# Antibody Fv replacements against a ferric uptake regulator family protein

The target is a ferric uptake regulator family protein from Butyrivibrio.

Target sequence: MSNEFVISLLKDKGFRITKQRKLIIDIILSSDGASCKEIYHKVSAKDKTVGSATVYRMIRLLEDIGVLKHVDMIALQGR

Starting Fv, numbered sequentially along each chain: VH: QVQLVQSGAEVKKPGSSVKVSCKASGYTFTIDVINWVRQAPGQGLEYLGIIDPDNGKANYNEKFKGRVTITADKSTSTAYMELSSLRSEDTAVYYCARESVRRSSSKYDGYVWGQGTMVTVSS VL: DVVMTQSPLSLPVTLGQPASISCRSSQSLLDTDKNSTLYWFQQRPGQSPRRLIYQFFFRDSGVPDRFSGSGSGTDFTLKISRVEAEDVGVYYCMQVLNDLGTFGQGTKLEIK

Modelled complex:
């Protein structure tokens, strides 16, 4: 699952890819097997203005469009 | 079933504080966030703040920053909102709401509200 | 500070007809450098609110498909394709930015 493919999926659904969205997406897609908490810490290390709820809401969006699944960890969905 | 049960109604004098509790059940308390919202009689909804119970970090609507404190106790699965220096315009129903942010299961989807806590501030 | 402005504030609708509620943000929600989102809530008389829409477009579980969210930039719309008696209540948009929500002032939907 490439970053460009995920970005195109979001754009096709009407989402604009902001700097903050791109940062969060890039970290999620490079962190298969990571917990949501680990993702938040990685994002927060690069942008301290991003709160945990913002990260978790982005993970939920990627799950809703079929890019990933999670209970306590990220599981990327391939095709 | 996800459920939020709030503490009972309170009558307070101006200048005092109120602490509303919100006990959560039916899900793992630390995986979702708790929002706090109020509604003055006959008025619209007003956002107070949010807490992530996993790390204990809260964020506040700037209007209330300095007067509102939101906390969570993992051991009792209970969130708290404390509003200090009460004024008559703080008279409202106070809600906690669990927002499903990390679940893929439709069973735990959505925004689940507590029953509300009426806080009346009068002399 | 983000301001969310709803229109109309009062919406009388004939049963079975469509309804449309607008919400305008003082800042772009889809175009900013920051990650933001938008929810729609329904509050029936005497009840706690209920979220209908999250992430601009997605219905919460159990929300009928006659409800839909749309919009871009600063302008967002909640549509009800066919109003039913149970749809009476007040509808709120809420922008979410920096973890925090900001509600619009509400739109009261009534059957005329």
């Amino acid at each position: 699952m490439s970053n460009e493919f995920v970005i195109s999926l979001l754009k096709d659904k009407g989402f604009r890819i902001t700097k903050q969205r791109k940062l969060i997406i890039d970290i999620i897609l490079s962190s298969d097997g990571a917990s949501c908490k680990e993702i938040y810490h990685k994002v927060s290390a690069k942008d301290k203005t991003v709160g945990s709820a913002t990260v978790y809401r982005m993970i939920r969006l990627l799950e809703d469009i079929g890019v990933l699944k999670h209970v306590d960890m990220i599981a990327l969905q391939g095709r | 079933q996800v459920q939020l049960v709030q503490s009972g109604a309170e009558v307070k004098k101006p200048g005092s504080s109120v602490k509303v509790s919100c006990k959560a059940s039916g899900y793992t308390f630390t995986i979702d966030v708790i929002n706090w919202v109020r509604q003055a009689p006959g008025q619209g909804l007003e956002y107070l703040g949010i807490i992530d119970p996993d790390n204990g970090k809260a964020n506040y609507n700037e209007k209330f920053k300095g007067r509102v404190t939101i906390t969570a106790d993992k051991s009792t699965s209970t969130a708290y909102m404390e509003l200090s220096s009460l004024r008559s315009e703080d008279t409202a129903v106070y809600y906690c709401a669990r927002e499903s942010v990390r679940r893929s299961s439709s069973k735990y989807d959505g925004y689940v509200w507590g029953q509300g806590t009426m806080v009346t501030v009068s002399s | 500070d983000v301001v969310m402005t709803q229109s109309p504030l009062s919406l009388p609708v004939t049963l079975g007809q469509p309804a449309s509620i607008s919400c305008r943000s003082s800042q772009s929600l889809l175009d900013t450098d920051k990650n933001s989102t938008l929810y729609w809530f329904q509050q029936r008389p005497g009840q706690s609110p209920r979220r209908l829409i999250y992430q601009f477009f997605f219905r919460d579980s159990g929300v009928p498909d006659r409800f839909s969210g749309s919009g871009s930039g600063t302008d967002f719309t909640l549509k009800i394709s066919r109003v039913e008696a149970e749809d009476v209540g007040v509808y709120y948009c809420m922008q979410v930015l920096n973890d925090l929500g900001t509600f619009g002032q509400g739109t009261k939907l009534e059957i005329k």

No binding was measured, and all structures and outcomes described here are computational predictions.

## Glycine in place of VL Asp33

The binder with glycine in place of VL Asp33 is predicted to underperform the starting design. This CDR-L1 aspartate rests against target Lys19 and shares a backbone hydrogen bond with target Gln20. The mutant has no reliable modelled pose, but glycine's flexibility may unsettle that backbone pairing.

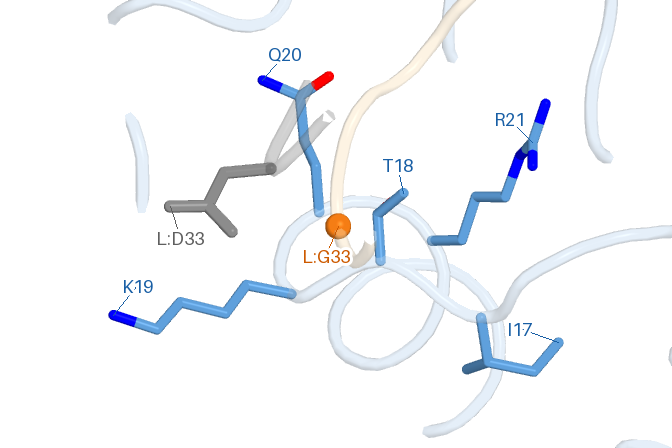
Glycine (orange) in place of VL Asp33 (gray), overlaid on the earlier pose, with target Thr18, Lys19 and Gln20 (blue). Here and below, any dashes link polar atoms that lie close in one sampled model; a bond that most other predictions lack is treated as absent in the text.

## Tyrosine in place of VH Arg102

This mutant carries tyrosine in place of VH Arg102 and matches the starting design in predicted binding. In CDR-H3, arginine lies against target Tyr56 and His70, with a backbone hydrogen bond to the latter. Tyrosine lacks that bond and contacts target Cys36 and His70, while VL Asp33 gains a backbone hydrogen bond to target Thr18. The changes may offset one another.

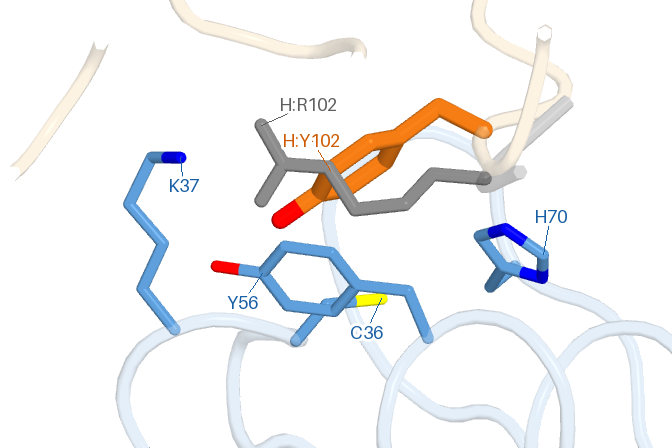
Tyrosine in place of VH Arg102, with target Cys36, Tyr56 and His70.

## Valine in place of VL Gln55

The computed outcome of valine in place of VL Gln55 is no real change in binding. The CDR-L2 glutamine touches target Leu61 and hydrogen-bonds to the backbone of target Arg57. Valine gives up the bond but suits the nonpolar target Phe15 and Leu61, and VH Arg103 gains contact with target Arg60.

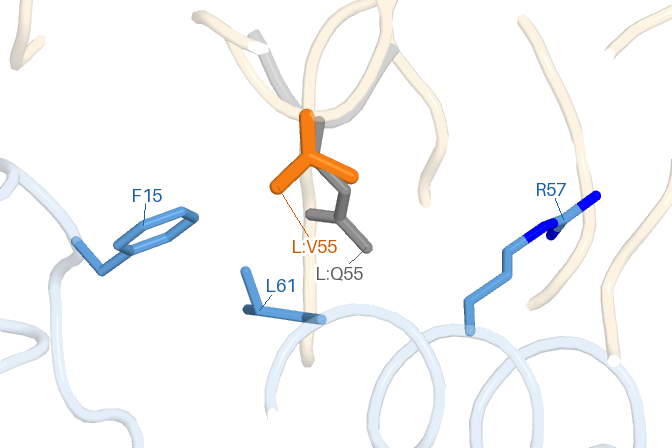
Valine in place of VL Gln55, with target Phe15, Arg57 and Leu61.

## Lysine in place of VH Asp109

If lysine is put in place of VH Asp109, the Fv is predicted to be a looser partner. The CDR-H3 aspartate has no consistent target contact in the starting design, and the mutant cannot be placed with confidence. Repulsion between lysine and the nearby target Arg57 and Arg60 is a plausible cause.

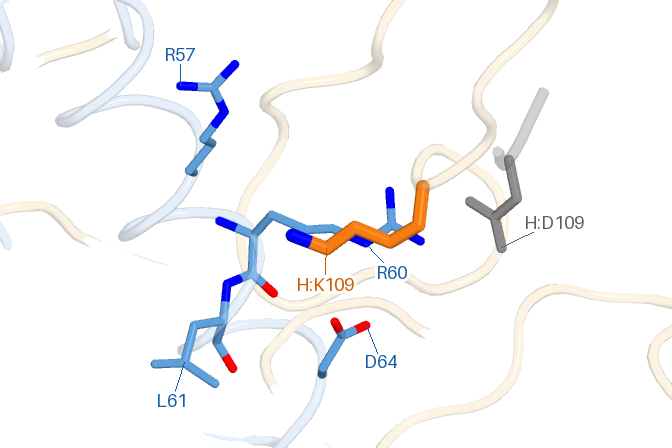
Lysine in place of VH Asp109, overlaid on the earlier pose, with target Arg57, Arg60 and Asp64.

## Glutamine in place of VL Asp31

Glutamine in place of VL Asp31 is flagged for a large predicted loss of affinity. The CDR-L1 aspartate forms a salt bridge with target Arg16, which a neutral amide cannot reproduce. The mutant's pose is uncertain, however, so the missing bridge is not established as the cause.

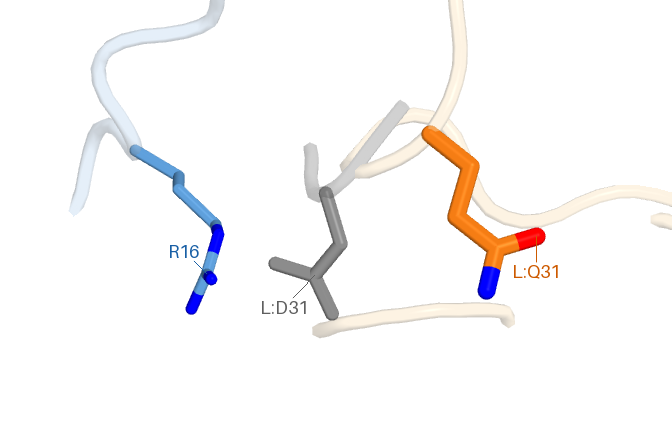
Glutamine in place of VL Asp31, overlaid on the earlier pose, with target Arg16.

## Threonine in place of VL Asp31 and proline in place of VL Phe58

With threonine in place of VL Asp31 and proline in place of VL Phe58, the modelled Fv appears to bind about as tightly as the starting design. Threonine loses the bridge to target Arg16. In CDR-L2, proline gives up packing against target Phe15 and Leu61 and only grazes target Asp64, while VL Gln55 gains packing against target Arg57. The bridge thus seems dispensable here, and the contacts do not explain why glutamine fares so differently.

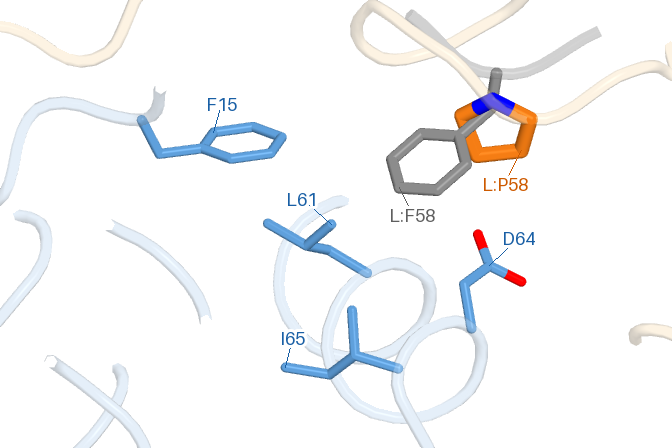
Proline in place of VL Phe58, with target Phe15, Leu61 and Asp64.

## Glutamine in place of VL Asp99

The binder with glutamine in place of VL Asp99 is predicted to fall far below the starting design. This CDR-L3 aspartate sits against target Gly51 and Ala53 and hydrogen-bonds to the side chain and backbone of target Thr54. Its own backbone bonds to target Thr54 and Arg57. No dependable pose emerges for the mutant, suggesting that a longer, neutral side chain cannot sustain this network.

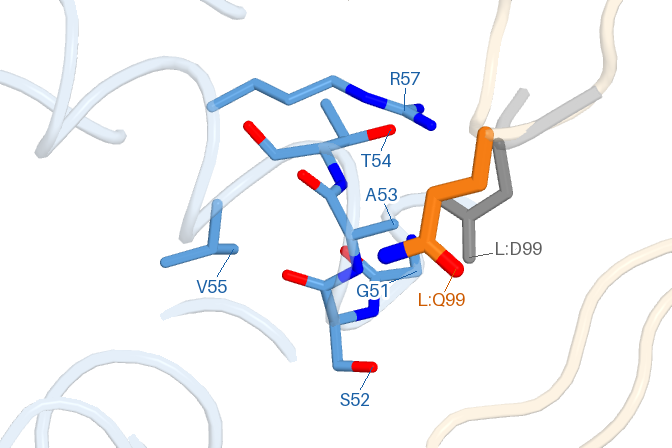
Glutamine in place of VL Asp99, overlaid on the earlier pose, with target Gly51, Ala53, Thr54 and Arg57.

## Tyrosine in place of VL Gln55

Carrying tyrosine in place of VL Gln55, the Fv matches the starting design in computed binding. Like valine, the ring meets target Phe15 and Leu61 and forgoes the bond to the backbone of target Arg57. Nonpolar contact apparently compensates at either size.

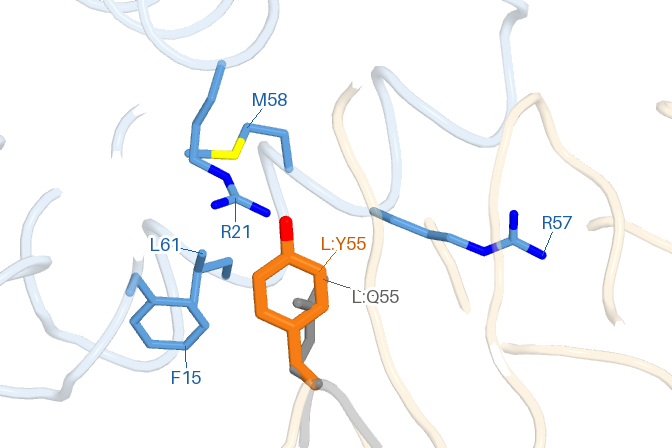
Tyrosine in place of VL Gln55, with target Phe15, Arg57 and Leu61.

## Lysine in place of VH Ile31

The predicted outcome of lysine in place of VH Ile31 is a gain in binding. The CDR-H1 isoleucine makes no lasting target contact, whereas lysine forms a salt bridge with target Asp72. Its reach and positive charge probably account for the gain. This mutant becomes the best design so far, and the lysine is carried forward.

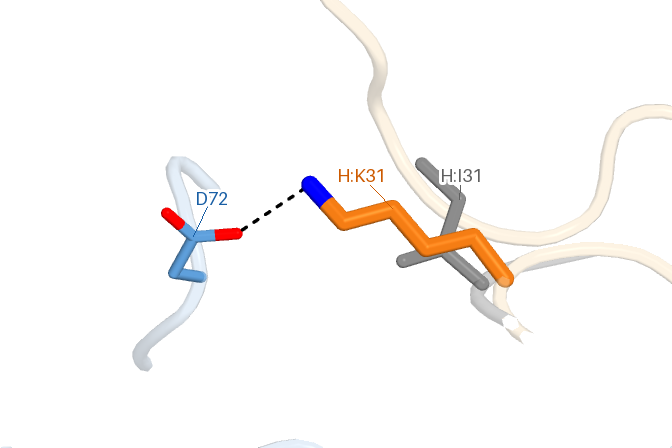
Lysine in place of VH Ile31, with target Asp72.

## Leucine in place of VH Ser100

If leucine is introduced in place of VH Ser100, the Fv is expected to be an essentially unchanged partner. The CDR-H3 serine only brushes target Arg60. Leucine hydrogen-bonds to that residue through its backbone, making no evident use of its larger side chain, and VH Arg102 loses packing against target His70.

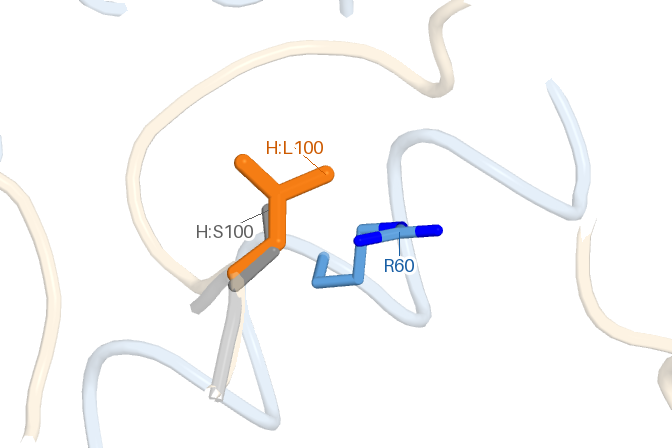
Leucine in place of VH Ser100, with target Arg60.

## Tyrosine in place of VL Asp99

Tyrosine in place of VL Asp99 is flagged for a steep drop in predicted affinity. The mutant has no trustworthy pose. A bulky ring probably fits poorly against target Gly51 and Ala53 and cannot copy the carboxylate's bonds to target Thr54.

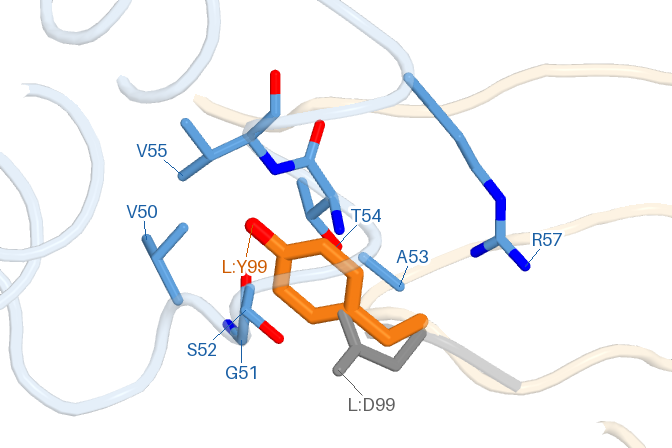
Tyrosine in place of VL Asp99, overlaid on the earlier pose, with target Gly51, Ala53 and Thr54.

## Phenylalanine in place of VH Asn55

With phenylalanine in place of VH Asn55, the modelled Fv appears to bind as tightly as the best design so far. The CDR-H2 asparagine skims target Tyr40 and Ser52. The ring packs against both, plus target Lys37 and His41, while VL Gln55 loses contact with target Phe15. Covering this fairly polar patch may offer little hydrophobic benefit.

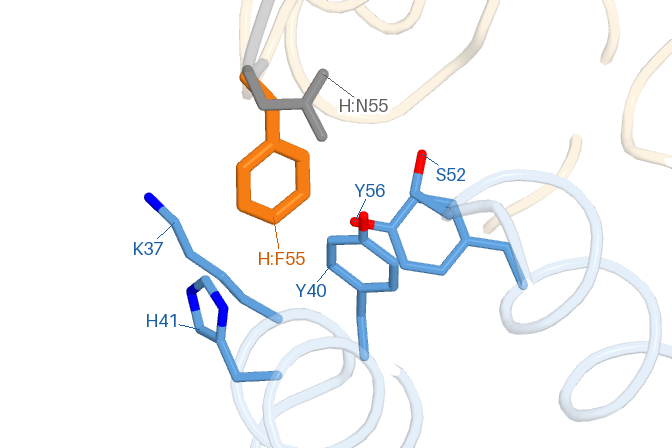
Phenylalanine in place of VH Asn55, with target Lys37, Tyr40, His41 and Ser52.

## Leucine in place of VH Lys57

The binder with leucine in place of VH Lys57 is predicted to match the best design so far. Both side chains scarcely reach target Tyr40, suggesting that this CDR-H2 position is peripheral. Elsewhere, VL Leu30 gains contact with target Arg16.

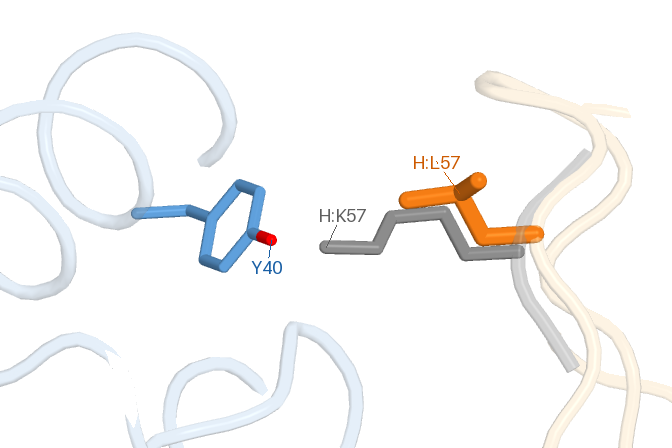
Leucine in place of VH Lys57, with target Tyr40.

## Leucine in place of VL Asp99

This mutant carries leucine in place of VL Asp99 and falls far short of the best design so far in predicted binding. Its placement on the target is uncertain. Leucine branches like aspartate, but its side chain cannot hydrogen-bond to target Thr54, which suggests that shape alone is insufficient here.

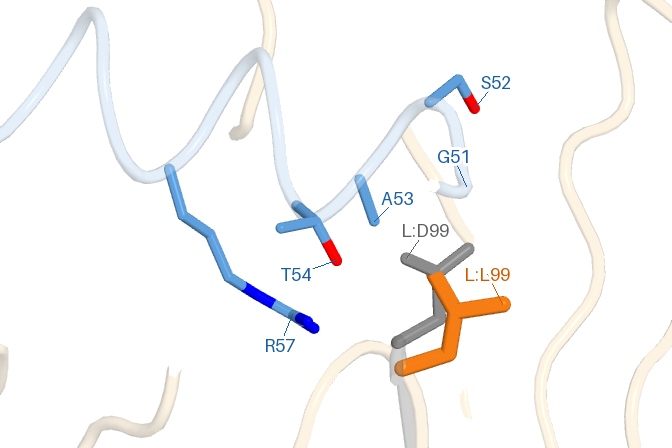
Leucine in place of VL Asp99, with target Gly51, Ala53, Thr54 and Arg57.

## Valine in place of VL Asn35

The computed outcome of valine in place of VL Asn35 is a large gain in binding. The CDR-L1 asparagine lies against target Gln20 and Arg21, bonding to the first through its backbone and the second through its side chain. Valine loses only the side-chain bond and extends the packing to target Thr54 and Met58, so the site seems to prefer a compact nonpolar group.

Nearby, VL Asp33 gains a backbone pairing with target Lys19, and VL Lys34 meets target Gln20. VH Arg103 gains packing against target Arg60, while VH Arg102 loses it against target His70. The valine is carried forward.

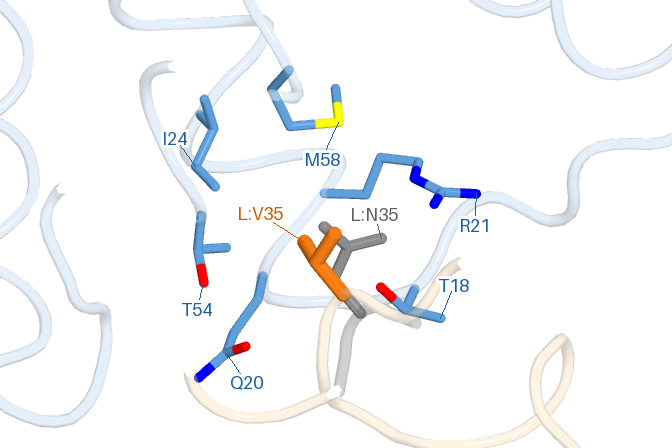
Valine in place of VL Asn35, with target Gln20, Arg21, Thr54 and Met58.

## Leucine in place of VH Val33 and glycine in place of VL Asn98

If leucine is put in place of VH Val33 and glycine in place of VL Asn98, the Fv is predicted to be a tighter partner. Two marginal contacts become firmer: the CDR-H1 leucine packs against target Ala53, and the CDR-L3 glycine makes a backbone hydrogen bond to target Thr54.

VH Arg102 exchanges contacts with target Cys36 and Tyr56 for hydrogen bonds to target Arg60 and Val71, and the VL Leu29 backbone bonds to target Arg16. Leucine's reach or glycine's flexibility could contribute, but neither replacement is tested alone. Both are carried forward.

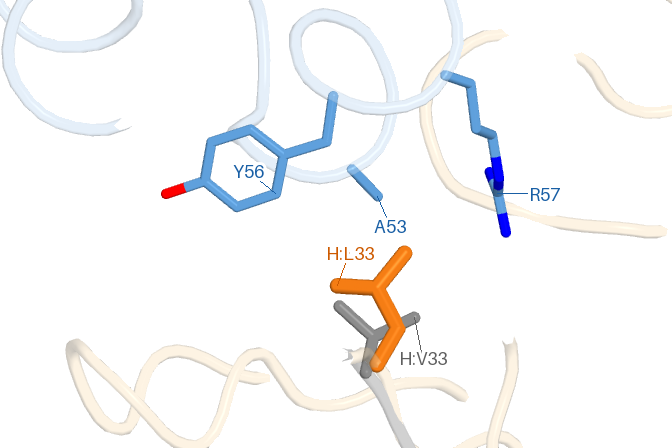
Leucine in place of VH Val33, with target Ala53, Tyr56 and Arg57.

## Alanine in place of VH Gly110

Alanine in place of VH Gly110 is flagged as about neutral for predicted affinity. The faint contact between this CDR-H3 position and target Arg60 disappears, as does the bond from VH Arg102 to target Val71. Salt bridges from VH Arg103 to target Asp64 and VH Asp109 to target Arg60 also go. The contacts do not explain why these losses are tolerated.

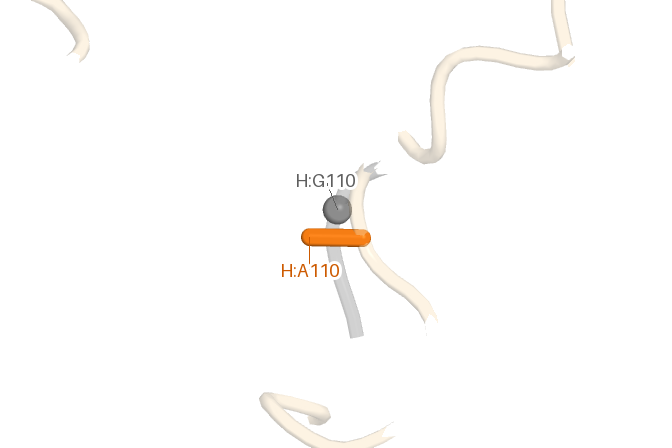
Alanine in place of VH Gly110, with no target residue close enough to be drawn.

## Asparagine in place of VH Arg102 and glutamine in place of VL Gly98

With asparagine in place of VH Arg102 and glutamine in place of VL Gly98, the modelled Fv appears to bind just as tightly as the best design so far. Asparagine touches target His70 but gives up arginine's bonds to target Arg60, Val71 and Asp72. Glutamine keeps the backbone bond to target Thr54 and adds bonds to target Thr49 and Arg57. VH Arg103 gains a salt bridge with target Glu63, and VL Lys34 and VL Val35 gain contacts with target Gln20. Gains and losses may balance, and neither replacement is kept.

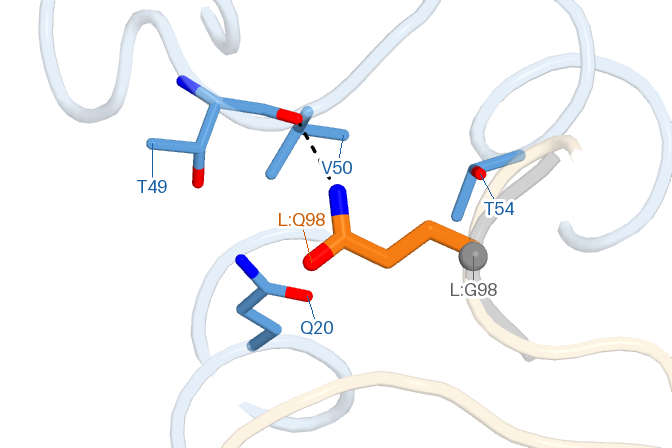
Glutamine in place of VL Gly98, with target Gln20, Thr49 and Thr54.

## The best design and what the target favors

The best design overall carries VH Lys31, VH Leu33, VL Val35 and VL Gly98. It has a confidently modelled interface and is predicted to bind far better than the starting design.

Final Fv: VH: QVQLVQSGAEVKKPGSSVKVSCKASGYTFTKDLINWVRQAPGQGLEYLGIIDPDNGKANYNEKFKGRVTITADKSTSTAYMELSSLRSEDTAVYYCARESVRRSSSKYDGYVWGQGTMVTVSS VL: DVVMTQSPLSLPVTLGQPASISCRSSQSLLDTDKVSTLYWFQQRPGQSPRRLIYQFFFRDSGVPDRFSGSGSGTDFTLKISRVEAEDVGVYYCMQVLGDLGTFGQGTKLEIK

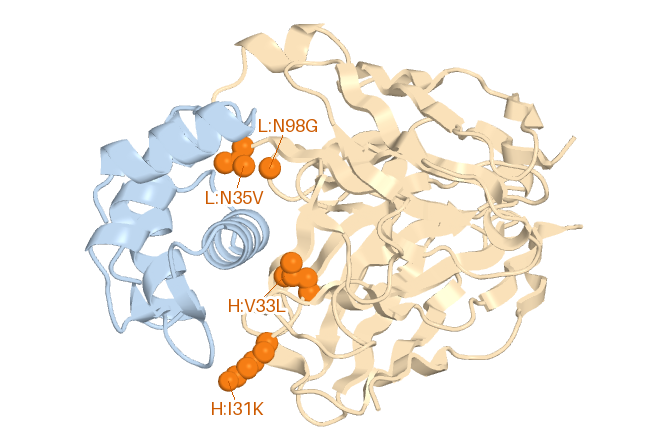
The final complex, with the target pale blue, the binder pale orange and side chains that differ from the start as orange spheres.

The predictions most consistently favor keeping VL Asp99, whose short carboxylate bonds to target Thr54. They also favor a compact nonpolar side chain at VL 35, against target Gln20, Arg21 and Thr54, and a long, positive one at VH 31, opposite target Asp72. VH Leu33 and VL Gly98 are favored as a pair. The modelled interface also includes CDR-L2 aromatic rings against target Phe15 and Leu61, and salt bridges from VH Asp54 to target Lys37 and VH Glu99 to target Arg57, although neither acid is varied.

The predictions disfavor amide, aromatic or aliphatic replacements at VL 99, glycine at VL 33, glutamine at VL 31, and lysine at VH 109 near the target's arginines. VL 55, VH 55, VH 57, VH 100 and VH 102 tolerate the replacements tried, but new contacts there bring no predicted gain in binding.